Target, a plasmid pRiA4b ORF-3 family protein from Flammeovirgaceae: MSGKVYQFKMNLVEAKPPIWRRFQVYADITFEELHYIIQTVMEWGDNHLWAFTIPGVKGVITPDLEEAESDDKDPQETVLSDLVKEEKATIMYEYDFGDSWLHELKLEKILEPEDGKFYPNCEMGMGAGPLENVGGIWGYMRVLEALKNPKDDEHKEVKRWFKEMEMEDYDPSYFDASEVSAWLRELYED

Starting design, an 88-residue minibinder: GSAELLRRLAEILRRIRRRRFASREEIREAMAILRRLREAGVVGRYYYELLMDLLEEAERGGGRVTRRQAHRFRVYFPQMLRRIRRRQ

Predicted structure:
């Protein structure tokens, strides 16, 4: 295999302000591995079904094989570089078919691995990964607006919910690439 | 103190994350530590319940955890630590 490194920029679709990650992975990982990398950089717990779709590739790549169509692919057996080969290629990743957290991954660069650098790693990002189970990106943005504005009709209810869950210190702007990269390293070190 | 309890809990959970295994004694120790931290107000209800559920699952699995369960420890425990630091 090439031993190449793919640098992706991943955007959470519709997020305002932007929520994004720039991360690097070996090109020959599986889509299951890519899924866990994404879950890690978003700080999500892998609590829902998910799928990748790629423009020009038939079917979806999903662990939901009971509902699979004939062109759908098993993430454990499907290698990233077999389907994604050129810079500027895009991948769509949907997490939670009910809340529909839709992500666009853009292949920015194909690189040689650097001596002494660990892969996967997260180089940069913006915004906290959203709270799960709040009605997708629109529900999340609605919750944040309600919390921020005392005159909002839902302010009191959302504030009470955050207090009951002991989440009053939640910071939607927080992201630390060094912390996330350390967690990615733990995933692959024995 | 609480710092010693957190260090010991971190040690046990690191084994679970990396080896996908911990002994019954280690799991029960981790659960006891987490209860003490909750009673002392160091850990909030949200992460207490998440991590306790994960530890109970690990105990039912004889100390072995799946890749998904190990991932959940890797995500939720550092999030809990971040919140503990911010409350100080």
């Amino acid at each position: 295999m090439s031993g190449k490194v793919y640098q992706f920029k991943m955007n959470l679709v519709e997020a305002k302000p932007p929520i994004w990650r720039r991360f690097q992975v070996y090109a020959d990982i599986t889509f299951e591995e890519l899924h866990y990398i994404i879950q890690t950089v978003m700080e999500w717990g892998d609590n829902h079904l998910w799928a990748f779709t790629i423009p020009g590739v038939k079917g979806v790549i999903t662990p939901d094989l009971e509902e699979a169509e004939s062109d759908d692919k098993d993430p454990q057996e499907t290698v990233l570089s077999d389907l994604v080969k050129e810079e500027k290629a895009t991948i769509m990743y949907e997490y939670d078919f009910g809340d529909s957290w839709l992500h666009e991954l853009k292949l920015e660069k194909i690189l040689e691995p650097e001596d002494g650098k660990f892969y996967p790693n997260c180089e940069m990002g913006m915004g906290a990964g959203p709270l799960e189970n709040v009605g997708g990106i629109w529900g999340y943005m609605r919750v944040l607006e309600a919390l921020k504005n005392p005159k909002d009709d839902e302010h009191k209810e959302v504030k009470r919910w955050f207090k009951e869950m002991e989440m009053e210190d939640y910071d939607p702007s927080y992201f630390d690439a060094s912390e996330v990269s350390a967690w990615l390293r733990e995933l692959y070190e024995d | 103190g609480s710092a010693e309890l957190l260090r010991r809990l971190a040690e046990i959970l690191r084994r679970i994350r990396r080896r996908r295994f911990a002994s019954r004694e280690e799991i029960r120790e981790a659960m006891a530590i987490l209860r003490r931290l909750r009673e002392a107000g160091v850990v909030g209800r949200y992460y207490y319940e998440l991590l306790m559920d994960l530890l109970e699952e690990a105990e039912r699995g004889g100390g072995r955890v799946t890749r998904r369960q190990a991932h959940r420890f890797r995500v939720y425990f550092p999030q809990m630590l971040r919140r503990i630091r911010r409350r100080q």

The site on the target is strongly acidic, with E43, D46, E166, E179, E186 and E189 spread among the nonpolar surfaces of Y36, M165, M167, Y174 and W183. The arginine-rich binder makes most of its contacts through helix 4, which runs across the target's E43 to N47 loop and past W183. Binder helix 1 reaches the target's C-terminal end, while helices 2 and 3 meet the target's M165 to M167 stretch. All structures and binding outcomes here are computed predictions, with no measured affinities behind them.

The first design, R17K/R68M/Y76I, is expected to be a far weaker binder than the start. In the starting binder, R17 and R68 form salt bridges with target E186 and D46, and Y76 hydrogen-bonds to target N47. Methionine and isoleucine cannot supply those polar side-chain interactions, but the variant has no reliable placement on the target, and no single edit can be blamed.

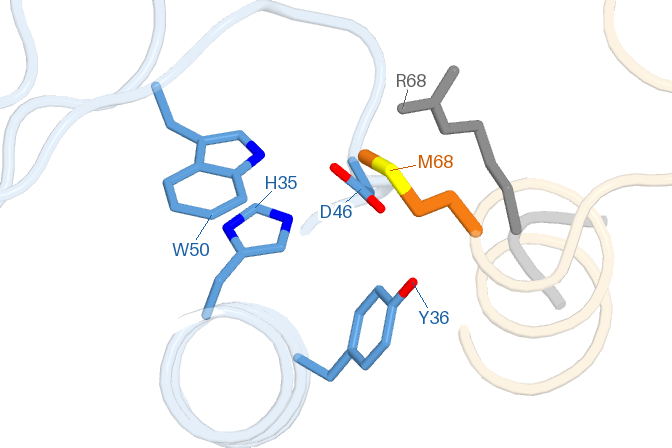
R68M is shown with the old side chain in gray, the new one in orange and target H35, Y36, D46 and W50 in blue. In every panel, a dashed line is a polar contact in that particular model; the text goes by what most predictions agree on, which may be fewer bonds.

With R72M alone, the modelled interaction gets much weaker. Binder R72 lies against target G45 and hydrogen-bonds to target N47 and the backbone of G45 and D46. Methionine only grazes G45 and N47. This loop appears to need the hydrogen-bond donors of arginine, for which a long, flexible chain is no substitute.

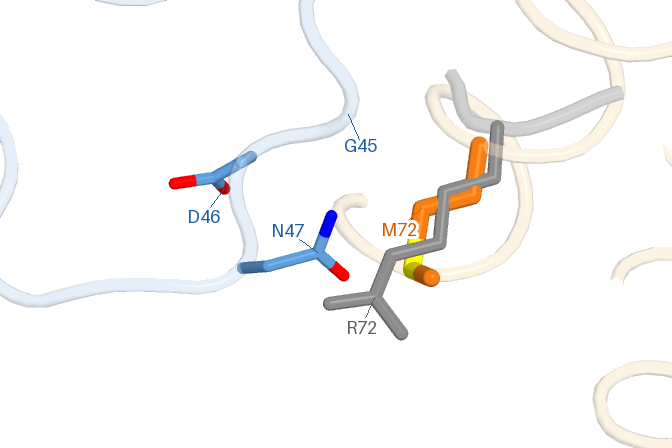
R72M is shown beside target G45, D46 and N47.

R18H/Y46F/H71F is a poorer predicted binder than the start. Binder F71 still sits among target Y36, Q39 and G45, and also reaches D46 and L187, but it lacks histidine's hydrogen bond to the target W44 backbone. Binder H18 gives up the salt bridge with target E189, and binder R17 loses its own with E186. Contacts from binder V75 and Q79 to target E43 also drop away. The added nonpolar contact seems not to repay these losses.

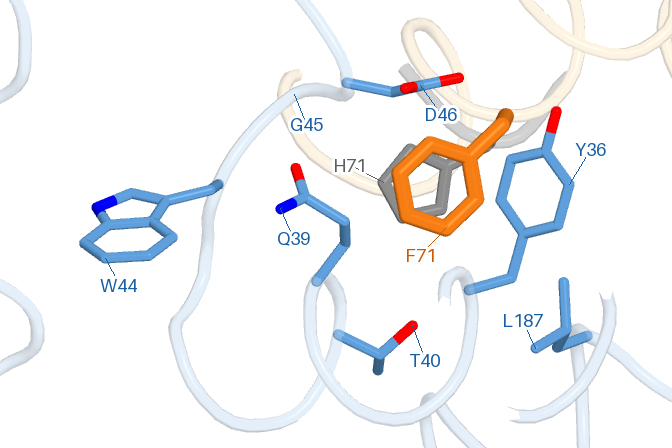
H71F is shown among target Y36, Q39, T40, W44, G45, D46 and L187.

Y46F by itself leaves predicted binding about the same and is not kept. Either ring on binder helix 3 rests against target M165, so the hydroxyl seems dispensable. Binder Q79 loses a hydrogen bond to target E43 at no evident cost. This points to R18H, H71F or both as the trouble in the previous design.

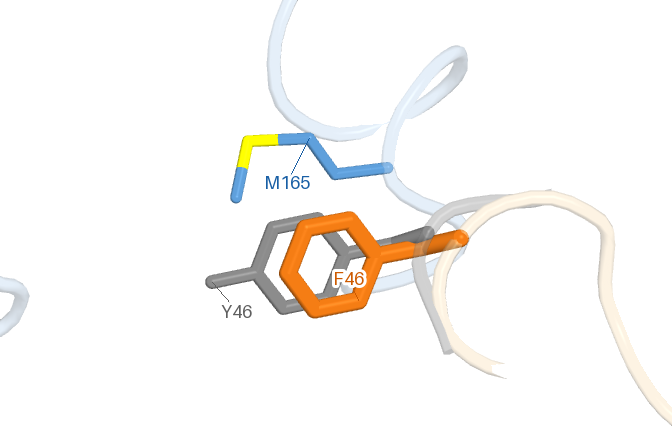
Y46F is shown next to target M165.

R45K makes no appreciable difference to the modelled interaction, and the start remains the best design so far. Lysine drops the contact with target M165 but keeps the hydrogen bond to target E166. That bond comes from the binder's backbone, which may explain why the swap is tolerated.

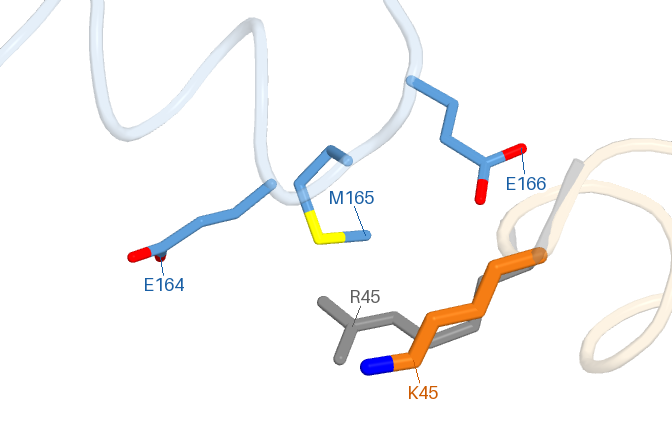
R45K is shown with target E164, M165 and E166.

P78G is predicted to stabilize the complex and becomes the best design so far. The contacts do not explain this: proline leans on target W183, which glycine hardly reaches, binder R38 and R87 lose salt bridges with target E166, and binder Y76 loses its bond to target N47. One possibility is that removing a proline from within helix 4 restores backbone hydrogen bonding and lets the helix settle better.

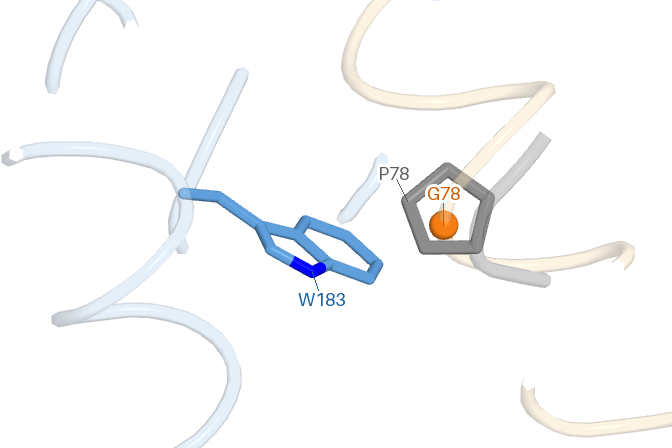
P78G is shown opposite target W183.

Adding Y46R/R74Q gives a better predicted binder, and both edits are carried forward. Binder position 46 trades its ring contact with target M165 for a hydrogen bond from its backbone to target E166. Binder Q74 stays against target W183, E186 and L187, without the salt bridge that R74 makes to E186 in the P78G design. Binder R83 also leaves target M167. Neither edit can be credited alone, but the salt bridge at 74 is evidently dispensable in this pairing.

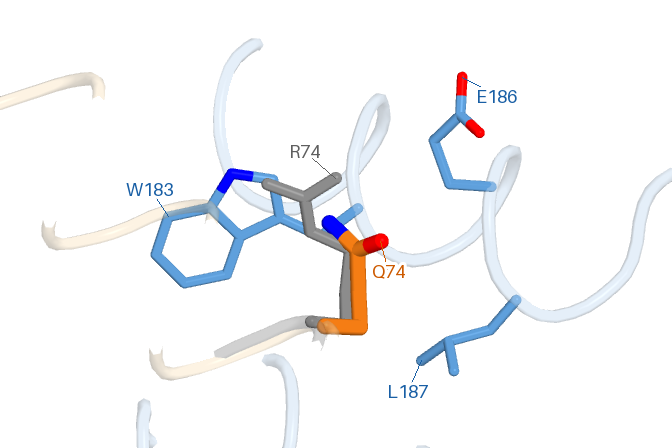
R74Q is shown with target W183, E186 and L187.

R17V/R68W/Q79M is predicted to destabilize the complex severely. It removes the binder side chains that form salt bridges with target E186 and D46, along with the amide that hydrogen-bonds to target E43. No trustworthy bound arrangement emerges, so the new contacts are unknown. Hydrophobic replacements plausibly leave these carboxylates short of partners.

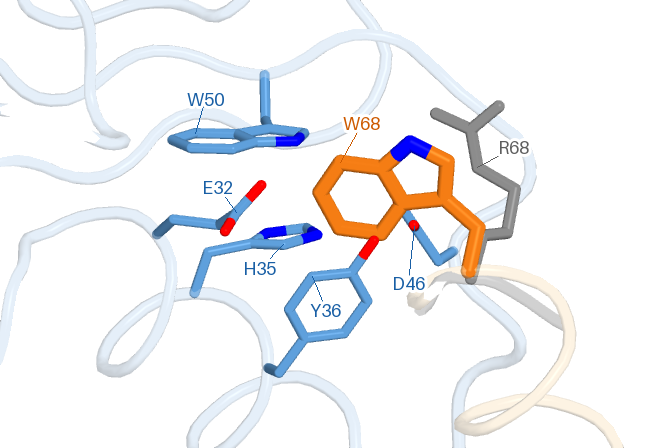
R68W is shown with the variant laid onto the earlier design's pose, near target E32, H35, Y36, D46 and W50.

R68V/V75L is a much poorer predicted binder than the best design so far. Its position on the target is uncertain. Valine cannot reproduce the salt bridge and hydrogen bond between binder R68 and target D46, and leucine may crowd the spot where binder V75 meets target E43. Loss of R68 is now common to several large setbacks, though always alongside other edits.

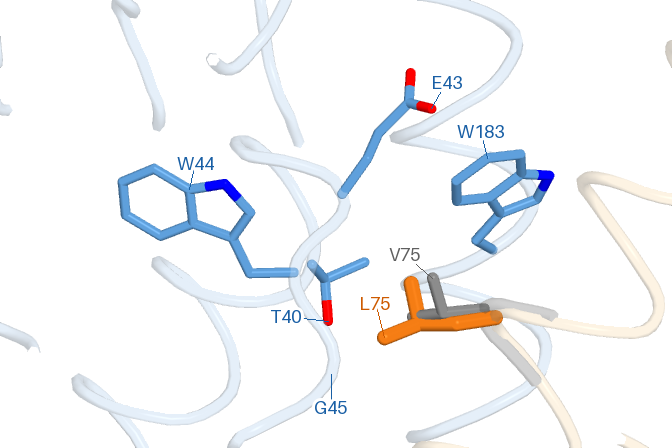
V75L is shown with the variant superimposed on the earlier design's pose, near target T40, E43, W44, G45 and W183.

With M31K, expected binding is essentially unchanged, and the edit is not retained. Neither residue at this position in binder helix 2 makes a lasting contact with the target. Extra positive charge here seems to offer little, even against such an acidic partner.

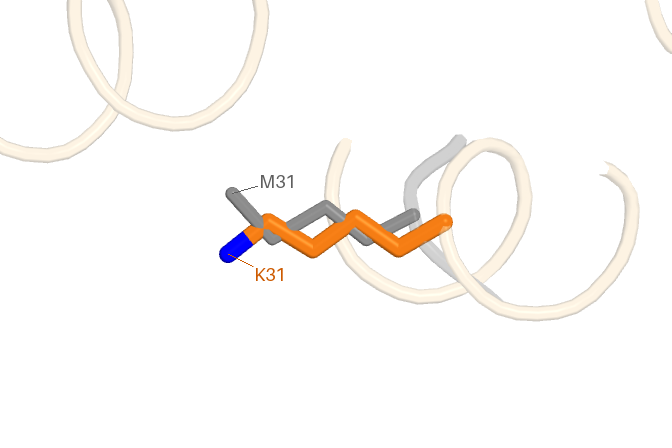
M31K is shown with no target residue close enough to draw.

The modelled interaction gets weaker with R45H/G78L. Binder H45 keeps the backbone hydrogen bond to target E166, L78 makes fuller contact with target W183, and binder Q74 and R86 gain bonds to the target backbone at W183 and D169. These gains do not account for the outcome. Since glycine also outperforms proline, a small residue at 78 may suit the approach to W183, although H45 could be responsible instead.

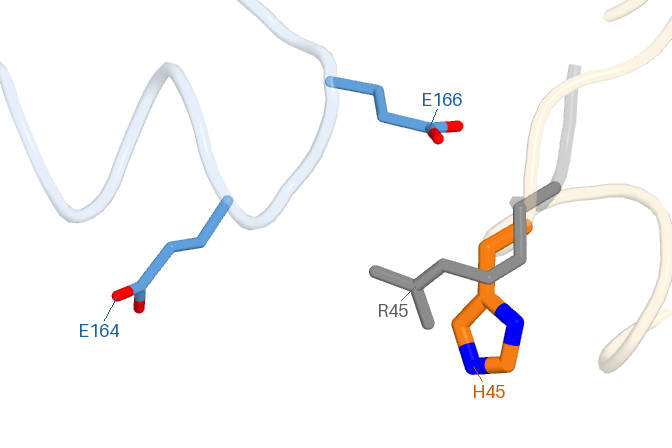
R45H is shown beside target E164 and E166.

R18L/R46A is expected to be a weaker binder. Binder L18 merely brushes target E189, where arginine makes a salt bridge, and binder R14 loses its salt bridge with target E186. Binder A46 preserves the backbone bond to target E166. The visible losses thus fall on helix 1, though removing the charge at 46 may matter too.

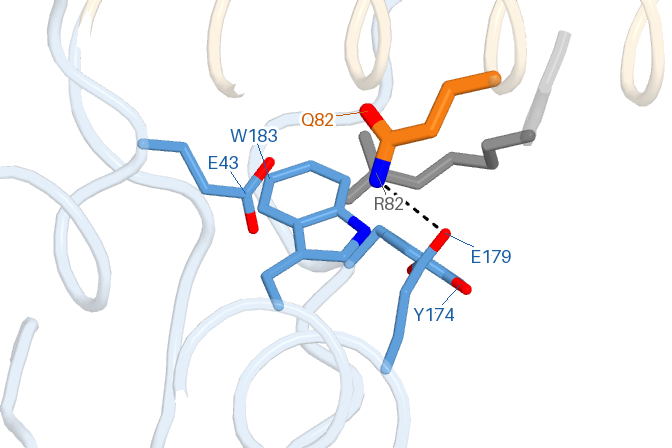
R46A is shown with target M165, E166 and M167.

For V75F/R82Q, the prediction is a greatly destabilized complex. Binder R82 pairs with target E43 and E179 while lying against Y174 and W183, a role that the shorter, neutral glutamine is unlikely to fill. Phenylalanine at binder position 75 may also be too bulky beside target E43. Both explanations are tentative, because the variant cannot be placed with confidence.

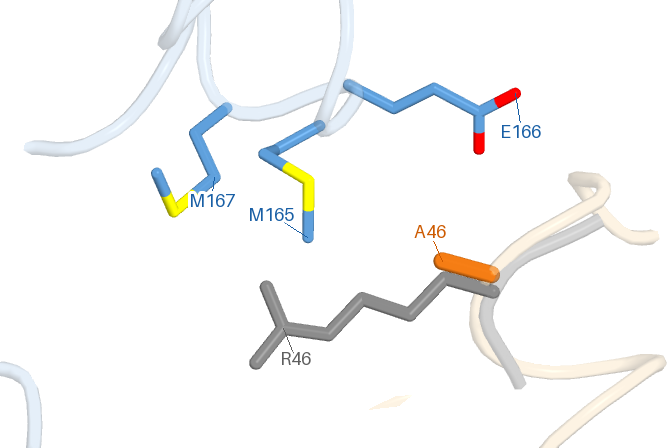
R82Q is shown among target E43, Y174, E179 and W183.

G44P/E49M/R83Y is expected to be a stronger binder and becomes the best design so far. Binder Y83 lies against target M167 and D169, replacing arginine's salt bridge to D169 and hydrogen bond to the E166 backbone. Binder P44, in the loop before helix 3, and M49, within that helix, touch the target's M165 region only lightly. Nearby, binder R38 regains its salt bridge with target E166 and R45 settles against M165 and E166, while binder R46 loses its bond to E166 and R86 leaves target Y174. Together the edits may improve the fit around the target's methionines, and E49M also removes a negative charge near an acidic surface.

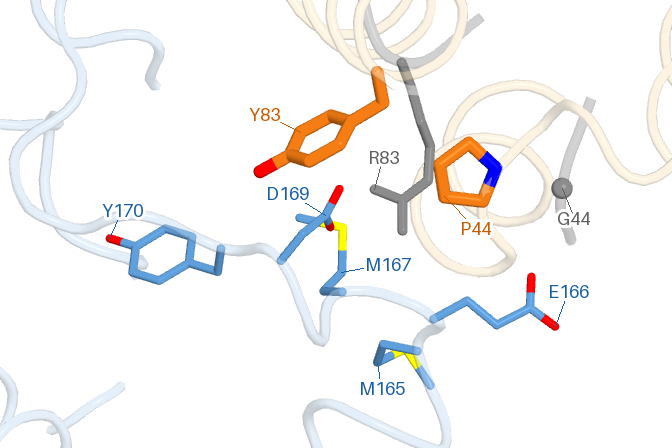
R83Y and G44P are shown with target M165, E166, M167, D169 and Y170.

Y76K makes the modelled interaction far weaker. The binder's tyrosine covers target G45, whereas lysine only skims target E43. Binder R45 also loses its packing against target M165 and E166, and binder R46 loses a backbone-to-backbone hydrogen bond with M165. The ring probably supplies a broad surface for the glycine and helps hold helix 3 in place, which a complementary charge does not do.

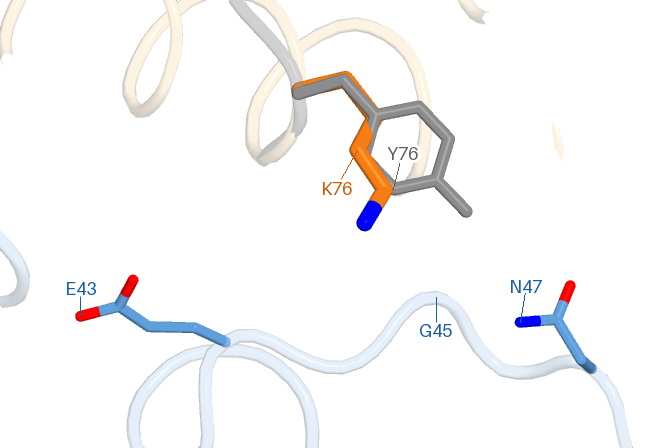
Y76K is shown near target E43, G45 and N47.

R14Y/Q74L is a poorer predicted binder. Binder Y14 makes no persistent contact in place of the salt bridge to target E186, while L74 meets the same target residues as glutamine: W183, E186 and L187. Binder Y76 and Q79 gain hydrogen bonds to target N47 and the E43 backbone, but Q79 leaves target W183, and binder Y83 leaves target M167 and D169. The lost charge pair and packing may outweigh the gains.

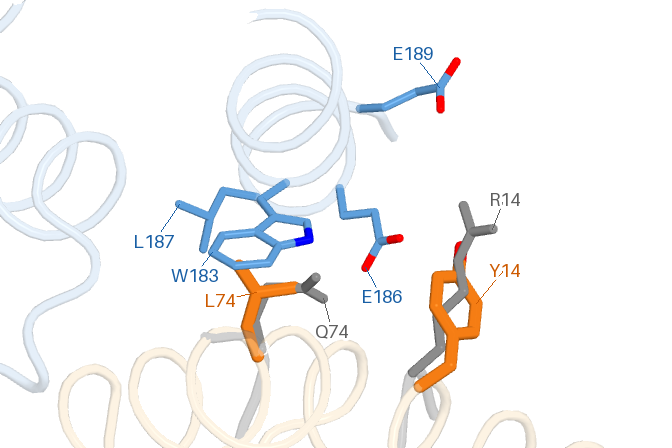
Q74L and R14Y are shown with target W183, E186, L187 and E189.

R68Y/R87M is predicted to destabilize the complex sharply. Binder Y68 touches target Y36 and D46 but makes neither arginine's salt bridge to D46 nor its bond to that residue's backbone. Binder M87 has no stable partner, whereas R87 pairs with target D169 and bonds to the E166 backbone. Binder R45 and R46 also lose their hold on target M165. Removing polar anchors from both ends of helix 4 is a likely cause.

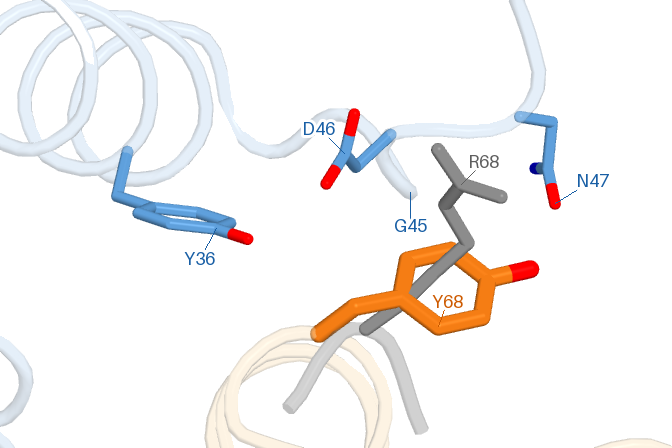
R68Y is shown beside target Y36, G45, D46 and N47.

The best design overall is G44P/Y46R/E49M/R74Q/P78G/R83Y. It is expected to be a far stronger binder than the start, and its interface is modelled with confidence.

Final design: GSAELLRRLAEILRRIRRRRFASREEIREAMAILRRLREAGVVPRRYYMLLMDLLEEAERGGGRVTRRQAHRFQVYFGQMLRYIRRRQ

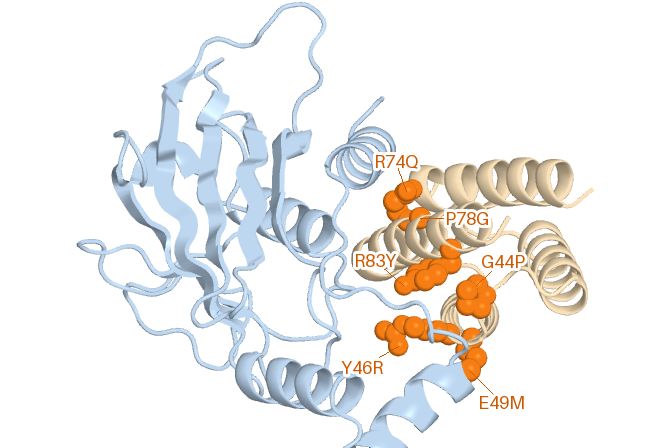
The whole final complex is shown with the target in pale blue, the binder in pale orange and the side chains that differ from the start as orange spheres.

The predictions favor a binder whose helix 4 offers well-placed hydrogen-bond donors and close packing to the target's E43 to N47 loop. The clearest evidence, from single edits, supports arginine at binder position 72, tyrosine over lysine at 76, and glycine over proline at 78. Combined edits suggest keeping binder R68 for target D46, R82 for target E43 and E179, and R87 for target E166 and D169. With the same caution, they favor binder H71 and Q79 as hydrogen-bonding residues and a compact valine at 75.

Around this core, the favored design keeps binder R14, R17 and R18 facing the target's acidic C-terminal end, with Q74 against target W183, E186 and L187. Near target M165 and M167 it uses backbone hydrogen bonds from helix 3 and packing from binder R45, R46, Y47 and Y83, with P44 and M49 at the edge. Binder positions 45 and 46 tolerate the conservative swaps tried on the starting design. The predictions argue against trading paired arginines for hydrophobic or aromatic residues, and against assuming that more contact or more positive charge will help wherever it is placed.